Fitting a nanobody to a bacterial VRR-NUC domain-containing protein

How can a binder grip a surface that mixes greasy side chains, charged ones and exposed backbone? The site on this VRR-NUC domain-containing protein is built from loops and stretches of helix. A partner must cover its nonpolar patches while giving any polar group it buries a replacement for water.

Target sequence: MSSTPEGKVKKDIKKLLDEAGFWRAGAKQPDIPVAGSYYMPVQNGMGVIGIPDFVGVAWGGRRFDIEAKAPGEAPTPNQLKRHEEIVAAGGIVLVVDDVSKLAEFFNDHPPNEPWEPPCR

Starting nanobody: QVQLQESGGGLVEAGGSLRLSCLGSGLTFPLNLMGWFRQAPGKEREFVASISVLGVNINYADSVKGRFTISRDNAKNTVYLQMSSLKPEDTAVYYCAGVLSDREQVWGQGTQVTVSS

The two are predicted to dock like this:
Amino acid sequence: MSSTPEGKVKKDIKKLLDEAGFWRAGAKQPDIPVAGSYYMPVQNGMGVIGIPDFVGVAWGGRRFDIEAKAPGEAPTPNQLKRHEEIVAAGGIVLVVDDVSKLAEFFNDHPPNEPWEPPCR
Amino acid sequence: QVQLQESGGGLVEAGGSLRLSCLGSGLTFPLNLMGWFRQAPGKEREFVASISVLGVNINYADSVKGRFTISRDNAKNTVYLQMSSLKPEDTAVYYCAGVLSDREQVWGQGTQVTVSS
């Protein structure tokens, strides 16, 4: 898992979320305010096909999703369908094949602040 | 073992400034979230400010916004609280807190800040 290029990107995304102050669902919540909450849906064949790797809430109560990809790879057609559904409902989808781009996004749009992404 | 040690407290006149420091020791890994709380006599402990290890998640209590600034130096495992325009109601014991890898909070012993007339 972490030995594949996509698995490494996924591990790096989780590290970055934790370092940005996000809290993993199910962990004991601290007294210090968190940037947001997230979890990683289990991929066991019983869930929705193409659901992103990370699902959570930040930016003032907004649903967000992160799709991890190996460097240079694009989402599958099923993943793109899910991304369109999420965005249409007002959520945020981030496709990440390079964790440094996610770090830049957090700098530009601090997760603990309300934010309205552009409409599609 | 992670230990937090506050410093920089003291007596200061209203309108003055003070800088608190919180030095972490015992761990080689930086803490993902660090912050300041305060407790005045007879009152519940209240949140003051917090900052993530990346510095992108910064929060302030409404009562201190615009007057206090939190920052951190990860190389020194230290978090700072620059307090300006101090008021008598800021008088409290200020506690540093940090979170260990999403499992456990640690607290310092506290440093007294007293704001007079």

All structures and outcomes here are predictions from a model, and none has been checked by experiment. Residues are numbered sequentially along each chain, not by an antibody scheme. Every edit is in the binder, whose CDR loops sit on a supporting framework. Each mutant is made from, and compared with, the working design, meaning the best so far.

Mutant 1. S52 in CDR2 rests against target A20. Is predicted binding impaired by S52R? Result: Yes, severely. The model cannot place the mutant reliably on the target. Serine takes little room, and a long, charged arginine probably cannot fit so close to the target's surface.

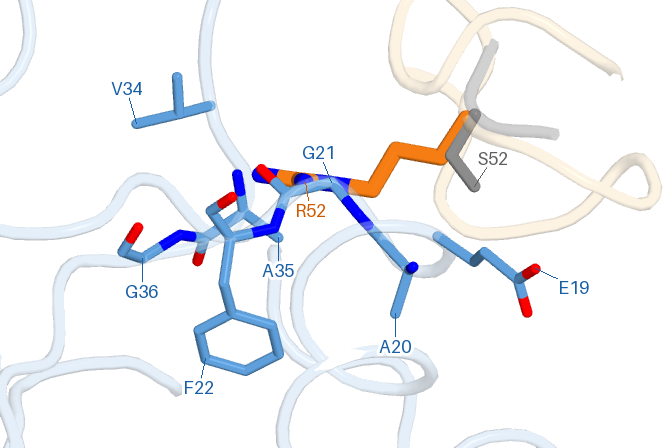
S52R overlaid on the earlier pose near target E19, A20 and G21, with the old side chain gray, the new one orange and target residues blue. The close-ups each come from a single predicted structure, whose polar contacts are dashed; some don't hold up in repeat predictions, and the text doesn't count them.

Mutant 2. N57 in CDR2 touches target A35 and hydrogen-bonds to target N112. Does N57R help or hurt predicted binding? Result: It hurts badly, and no dependable complex emerges. A positive charge may be poorly accommodated between these uncharged partners.

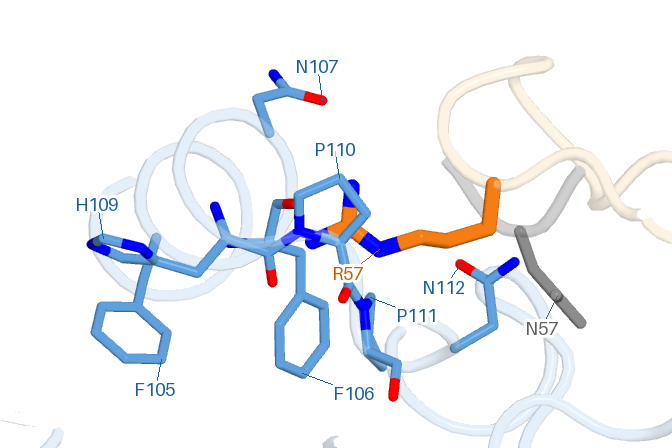
N57R overlaid on the earlier pose near target P110, P111 and N112.

Mutant 3. Also in CDR2, S50 grazes target I32 and P33, while N57 still meets target A35 and N112. Is the S50L, N57D mutant predicted to bind better, worse or the same? Result: Far worse, with its position uncertain. Leucine may crowd the interface, or aspartate may miss the hydrogen bond that an amide can donate. The effects cannot be separated.

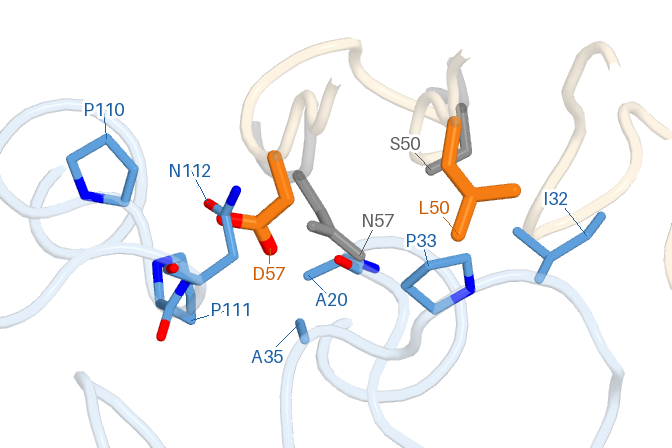
S50L and N57D overlaid on the earlier pose near target I32, P33, A35 and N112.

Mutant 4. M34 in CDR1 only brushes target I32, and N57 lies against target A35 and N112. Is predicted binding impaired by M34R with N57Y? Result: Not at all; it is enhanced, and this becomes the working design. R34 remains marginal. Y57 spreads across target P33, V34, A35 and N112 and hydrogen-bonds to the backbone of P33 and V34. Binder N59 loses its bond to target N112, and binder V99 its contact with target P30. Tyrosine's broad ring and hydroxyl offer a plausible explanation, though this pair alone cannot assign credit.

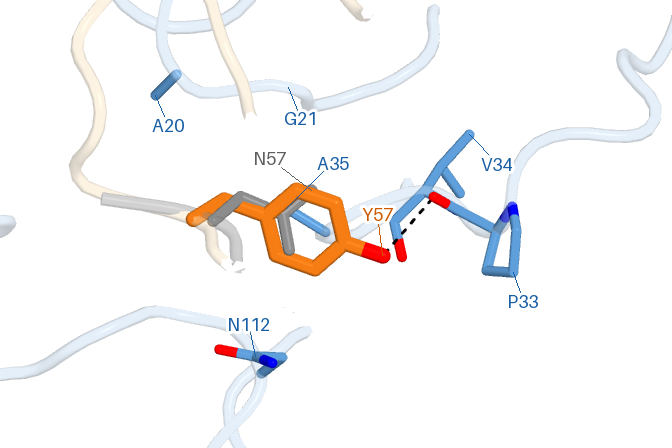
N57Y beside target P33, V34, A35 and N112.

Mutant 5. Binder L33 contacts target G21 and I32, and binder L54 covers target L16, E19 and A20. Binder Y57 lies along the target's P33 loop, and the backbone of binder I58 bonds to target N112. Do L33M, L54I, Y57E and I58T together help or hurt? Result: They hurt predicted binding greatly, leaving no trustworthy pose. Replacing the ring with a charge is one suspect, but the other edits also reshape nonpolar side chains at the interface.

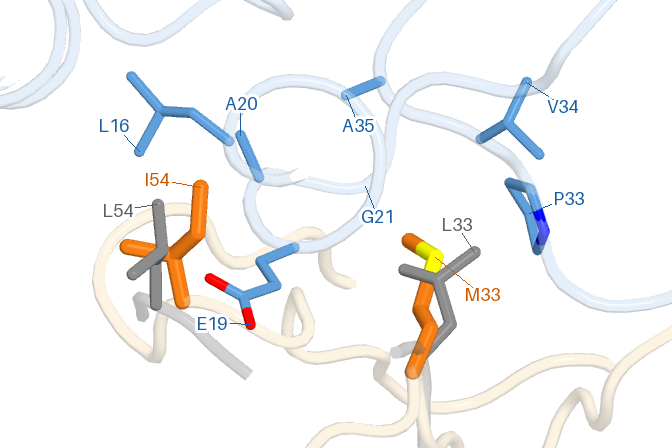
L33M and L54I overlaid on the earlier pose near target L16, E19, A20 and G21.

Mutant 6. V53 in CDR2 touches target E19 and shares a backbone hydrogen bond with it. E104 in CDR3 forms a salt bridge with target K28. Is V53L with E104R better, worse or the same for predicted binding? Result: Much worse; the model finds no convincing arrangement. Leucine could disturb the backbone pairing, and arginine removes the salt bridge, so either might contribute.

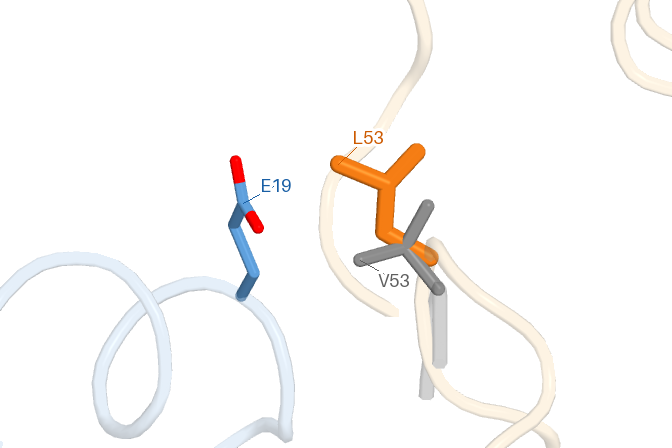
V53L beside target E19.

Mutant 7. N32 in CDR1 leans on target D18, and I58 bonds through its backbone to target N112. Is predicted binding impaired by N32Q with I58V? Result: Yes, heavily, and the docking becomes unreliable. One edit adds a carbon and the other removes one. The contacts do not explain so large a loss.

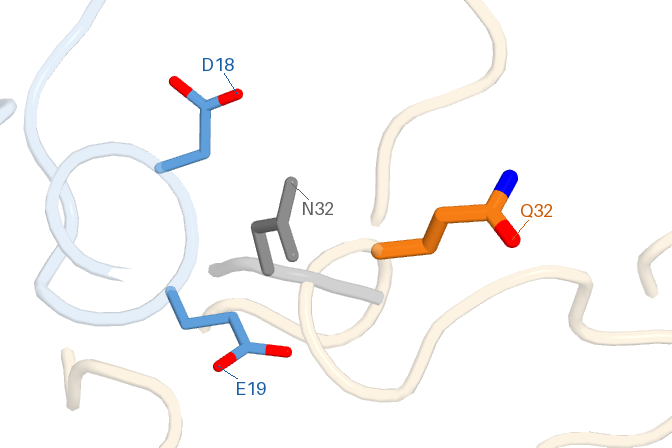
N32Q overlaid on the earlier pose near target D18 and E19.

Mutant 8. Binder E104 pairs with target K28. Does E104R alone help or hurt? Result: It hurts predicted binding sharply, with no settled pose. In this version of CDR3, the reversal probably turns attraction into repulsion. It could account for mutant 6, leaving the effect of V53L unknown.

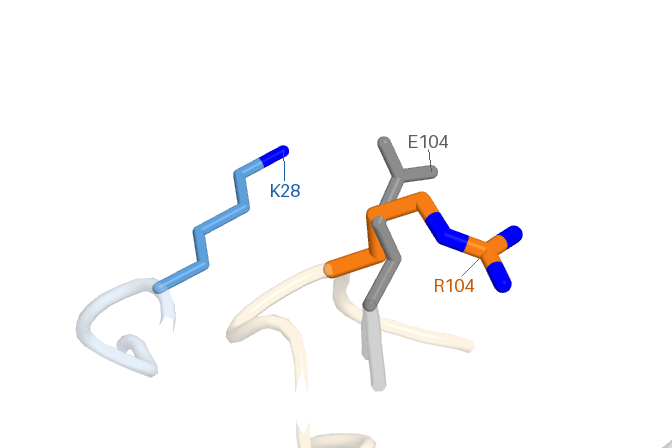
E104R overlaid on the earlier pose near target K28.

Mutant 9. V56 in CDR2 nestles against target A20, F106 and N107. Is V56I predicted to be better, worse or the same? Result: Far worse, without a credible complex. Isoleucine keeps valine's greasy, branched character and adds just one carbon, which suggests a recess with little spare room.

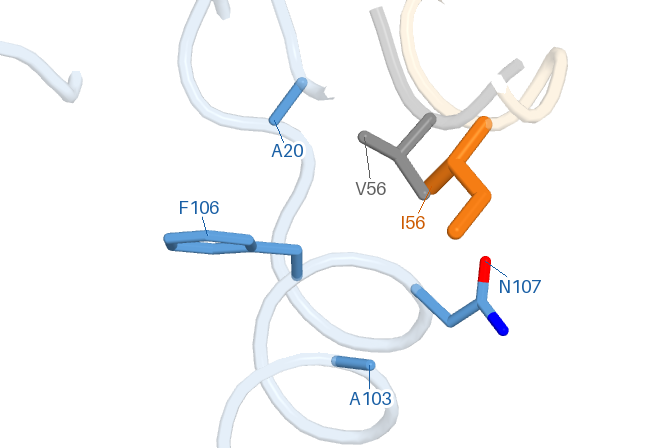
V56I overlaid on the earlier pose near target A20, F106 and N107.

Mutant 10. In CDR3, S101 skims target D18, W23 and A27. Binder Q105 touches target P30 and hydrogen-bonds to target D31 and to the backbone of D31 and I32. Is predicted binding impaired by S101D with Q105E? Result: Yes, greatly; the binder's placement is now unclear. Both edits put an acid near a target aspartate, so repulsion is plausible at either site.

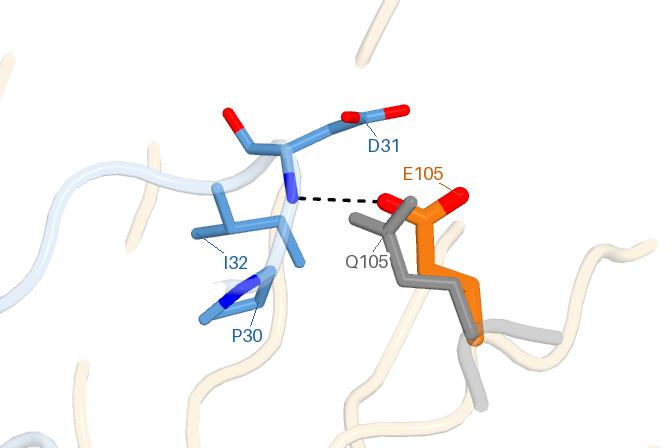
Q105E beside target P30, D31 and I32.

Mutant 11. Binder N32 meets target D18, binder L33 meets target G21 and I32, and binder R34 just reaches target I32. Binder L54 covers target L16, E19 and A20. Do N32L, L33I, R34Y and L54W help or hurt? Result: They hurt predicted binding badly, and no reliable pose remains. Tryptophan may be too bulky, or leucine may suit an acidic neighbor poorly, but no edit is isolated.

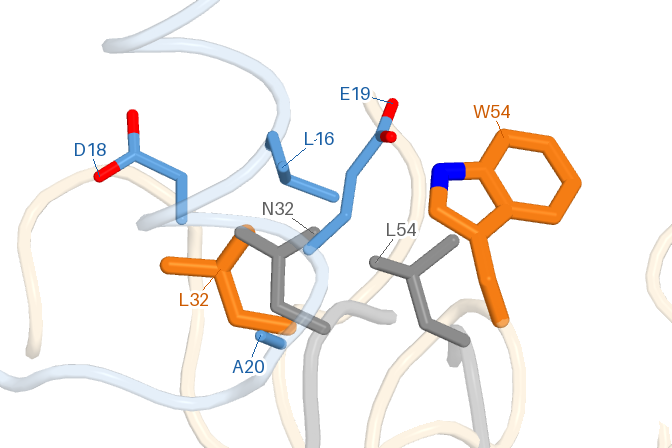
L54W and N32L near target L16, D18, E19 and A20.

Mutant 12. F29 in CDR1 has no lasting target contact, and binder N32 touches target D18. In CDR3, L100 grazes target W23 and E104 pairs with target K28. Is the combination F29G, N32D, L100G and E104R better, worse or the same? Result: Better in the prediction, so all four edits enter the working design. None of the new residues holds a steady contact. Binder R103 now lies against target W23, while binder L33 leaves target G21 and binder D102 loses its salt bridge with target R24. The contacts do not readily explain the gain. Flexible glycines may let the loops settle differently, which could be why E104R is tolerated here after failing alone.

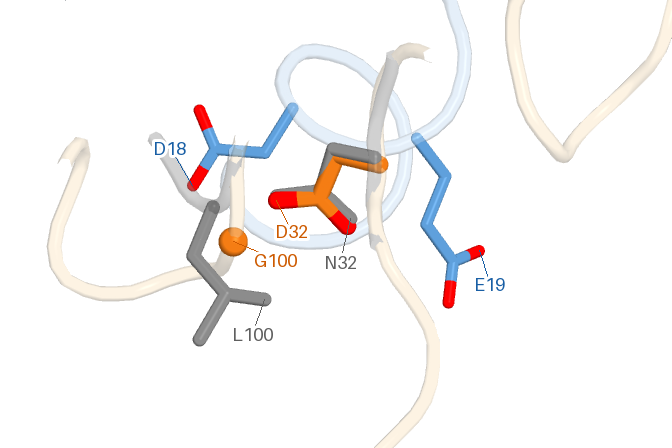
N32D and L100G, shown with target D18 and E19.

Mutant 13. Binder D32 makes no steady contact with the target. Is predicted binding impaired by the reversal D32N? Result: No, it is enhanced, and the working design keeps the asparagine. N32 touches target D18 and E19, and binder L33 regains target G21 while leaving target V34. A neutral amide can probably approach these acids where a carboxylate is repelled. An improved combination can thus carry an unfavorable edit.

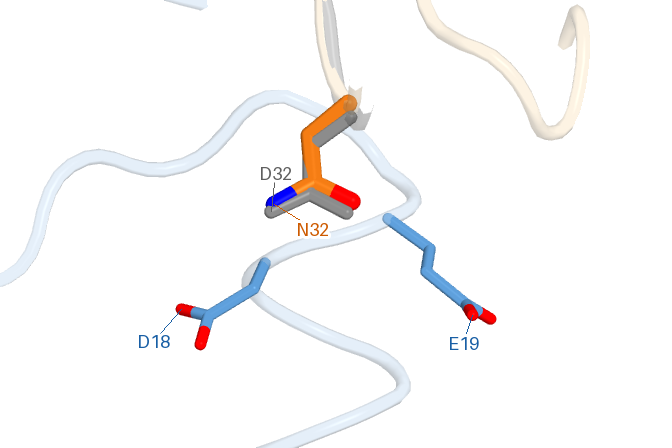
D32N beside target D18 and E19.

Mutant 14. Binder S52 now both touches target A20 and hydrogen-bonds to its backbone. N59 in CDR2 makes glancing contact with target P33 and N112. Does S52R with N59D help or hurt? Result: It hurts predicted binding severely, and the model cannot settle on a complex. Arginine may crowd the site as in mutant 1, but the aspartate's share is unresolved here.

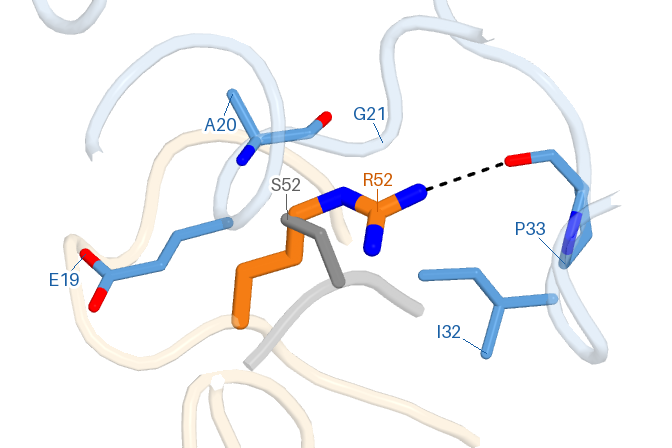
S52R near target E19, A20, G21 and P33.

Mutant 15. Binder N59 only skirts target P33 and N112. Is N59D alone predicted to be better, worse or the same? Result: Much worse, with no dependable placement. Such light contacts hardly explain this. Since the shape scarcely changes, the added charge or the lost hydrogen-bond donor is the likely cause.

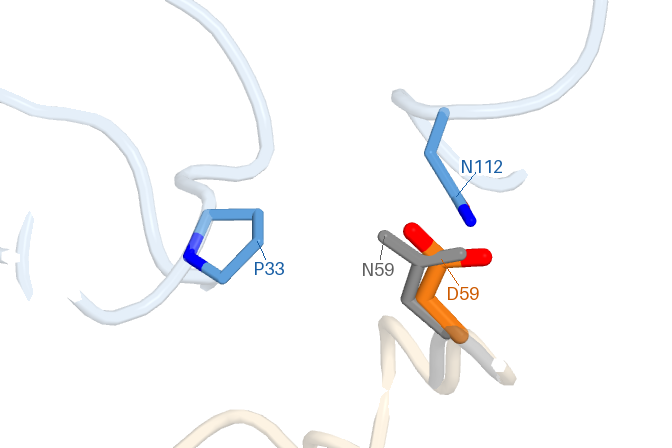
N59D overlaid on the earlier pose near target P33 and N112.

Mutant 16. Binder Y57 covers target P33, V34, A35 and N112 and bonds to the backbone of P33. Is predicted binding impaired by Y57N? Result: Yes, though less drastically, and Y57 stays. Asparagine keeps the backbone bond and adds one to target N112, but no longer lies across target P33 and V34. Binder S52 and N59 gain hydrogen bonds, binder Q105 loses one, and binder N32 slips off target E19. This single edit supports tyrosine's role in mutant 4: its coverage seems worth more than the extra polar contacts.

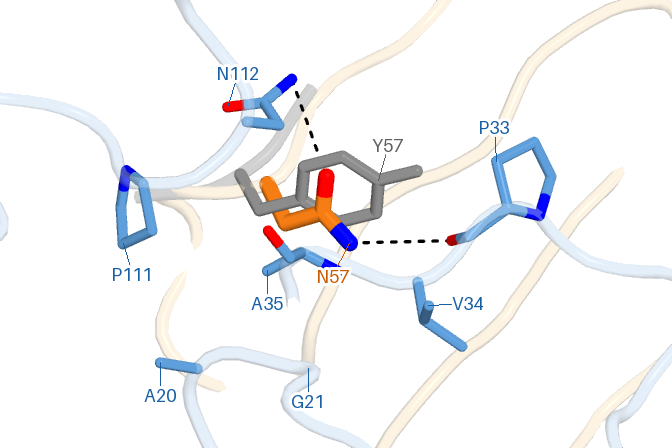
Y57N beside target P33, V34, A35 and N112.

Mutant 17. Binder S52 sits against target A20, bonded to its backbone. Does S52R alone help or hurt in the present working design? Result: It hurts predicted binding greatly, again without a credible pose. The same outcome in two backgrounds points to a lack of room. Either edit in mutant 14 is therefore enough for a large predicted loss.

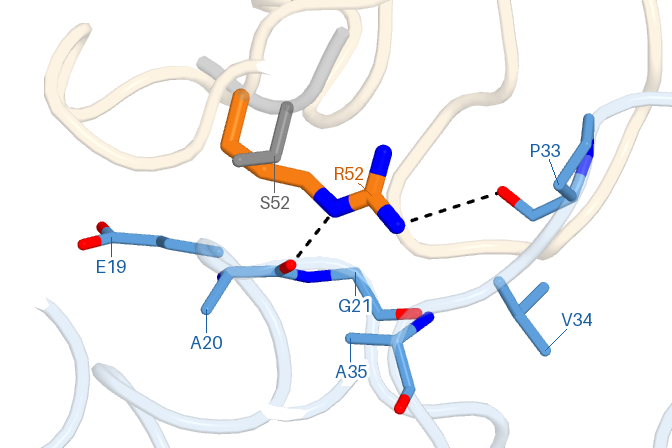
S52R near target E19, A20, G21 and V34.

Mutant 18. Binder Q105 hydrogen-bonds to target D31 and to the backbone of target D31 and I32. Is Q105E alone better, worse or the same for predicted binding? Result: Far worse, with the pose in doubt. Glutamine can both donate and accept hydrogen bonds. Charged glutamate only accepts them and would face an aspartate, which probably undoes this network.

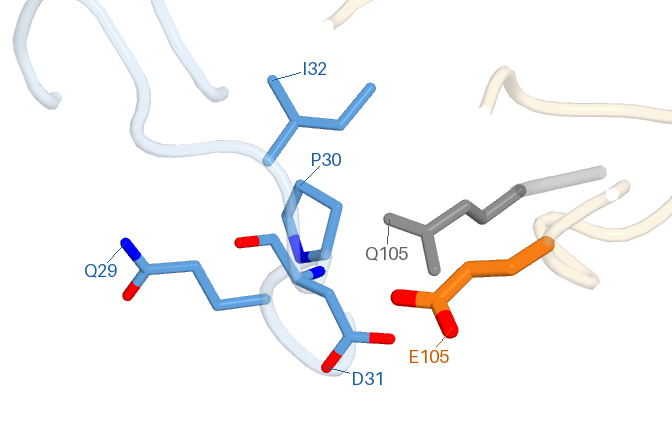
Q105E overlaid on the earlier pose near target P30, D31 and I32.

Mutant 19. Binder V53 touches target E19, and binder V56 fits against target A20, F106, N107 and P111. In CDR3, A97 meets target I32, while R103 lies on target W23 and A27 and bonds to the backbone of target R24, despite their like charges. Is predicted binding impaired by V53Y, V56M, A97F and R103M together? Result: Yes, severely, and no convincing complex forms. The first three edits add bulk and the last removes a hydrogen-bond donor. Crowding would agree with V56I, but the blame cannot be divided.

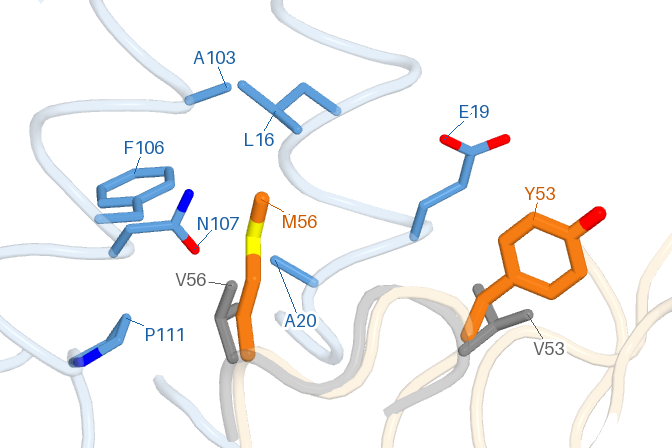
V56M and V53Y near target E19, A20, F106, N107 and P111.

The best design overall is mutant 13, which carries F29G, M34R, N57Y, L100G and E104R. It is predicted to bind far better than the starting nanobody, with a confidently modelled interface.

Final nanobody: QVQLQESGGGLVEAGGSLRLSCLGSGLTGPLNLRGWFRQAPGKEREFVASISVLGVYINYADSVKGRFTISRDNAKNTVYLQMSSLKPEDTAVYYCAGVGSDRRQVWGQGTQVTVSS

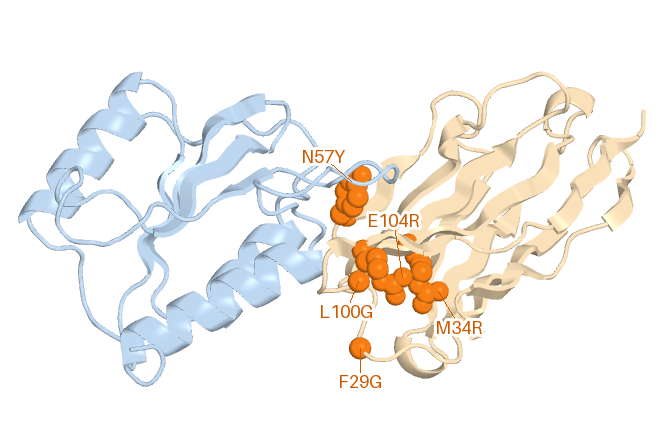
The whole final complex, with the target pale blue, the binder pale orange and side chains that differ from the start as orange spheres.

What does this target want from a binder? In CDR2, the predictions favor a small serine at 52 and a compact valine at 56 around target A20, with tyrosine at 57 spread over target P33 to A35. Binder V53 and L54 cover target E19, and the backbones of binder L54 and I58 bond to target E19 and N112 respectively. Neutral amides are favored over acids at binder 32, facing target D18 and E19, at binder 105, facing target D31, and at binder 59.

Nonpolar contacts complete the modelled interface. Binder L33, F37, A97 and V99 surround target I32, binder F47 meets target P33, and binder V99 and R103 cover target W23. These side chains are not tested singly, so their exact requirements remain open.

The predictions argue against arginine at binder 52 or 57, extra bulk at 56, and acids at 32, 59 or 105. They favor arginine at 104 only in company with the glycines at 29 and 100, and disfavor that charge reversal on its own, where it breaks the salt bridge to target K28.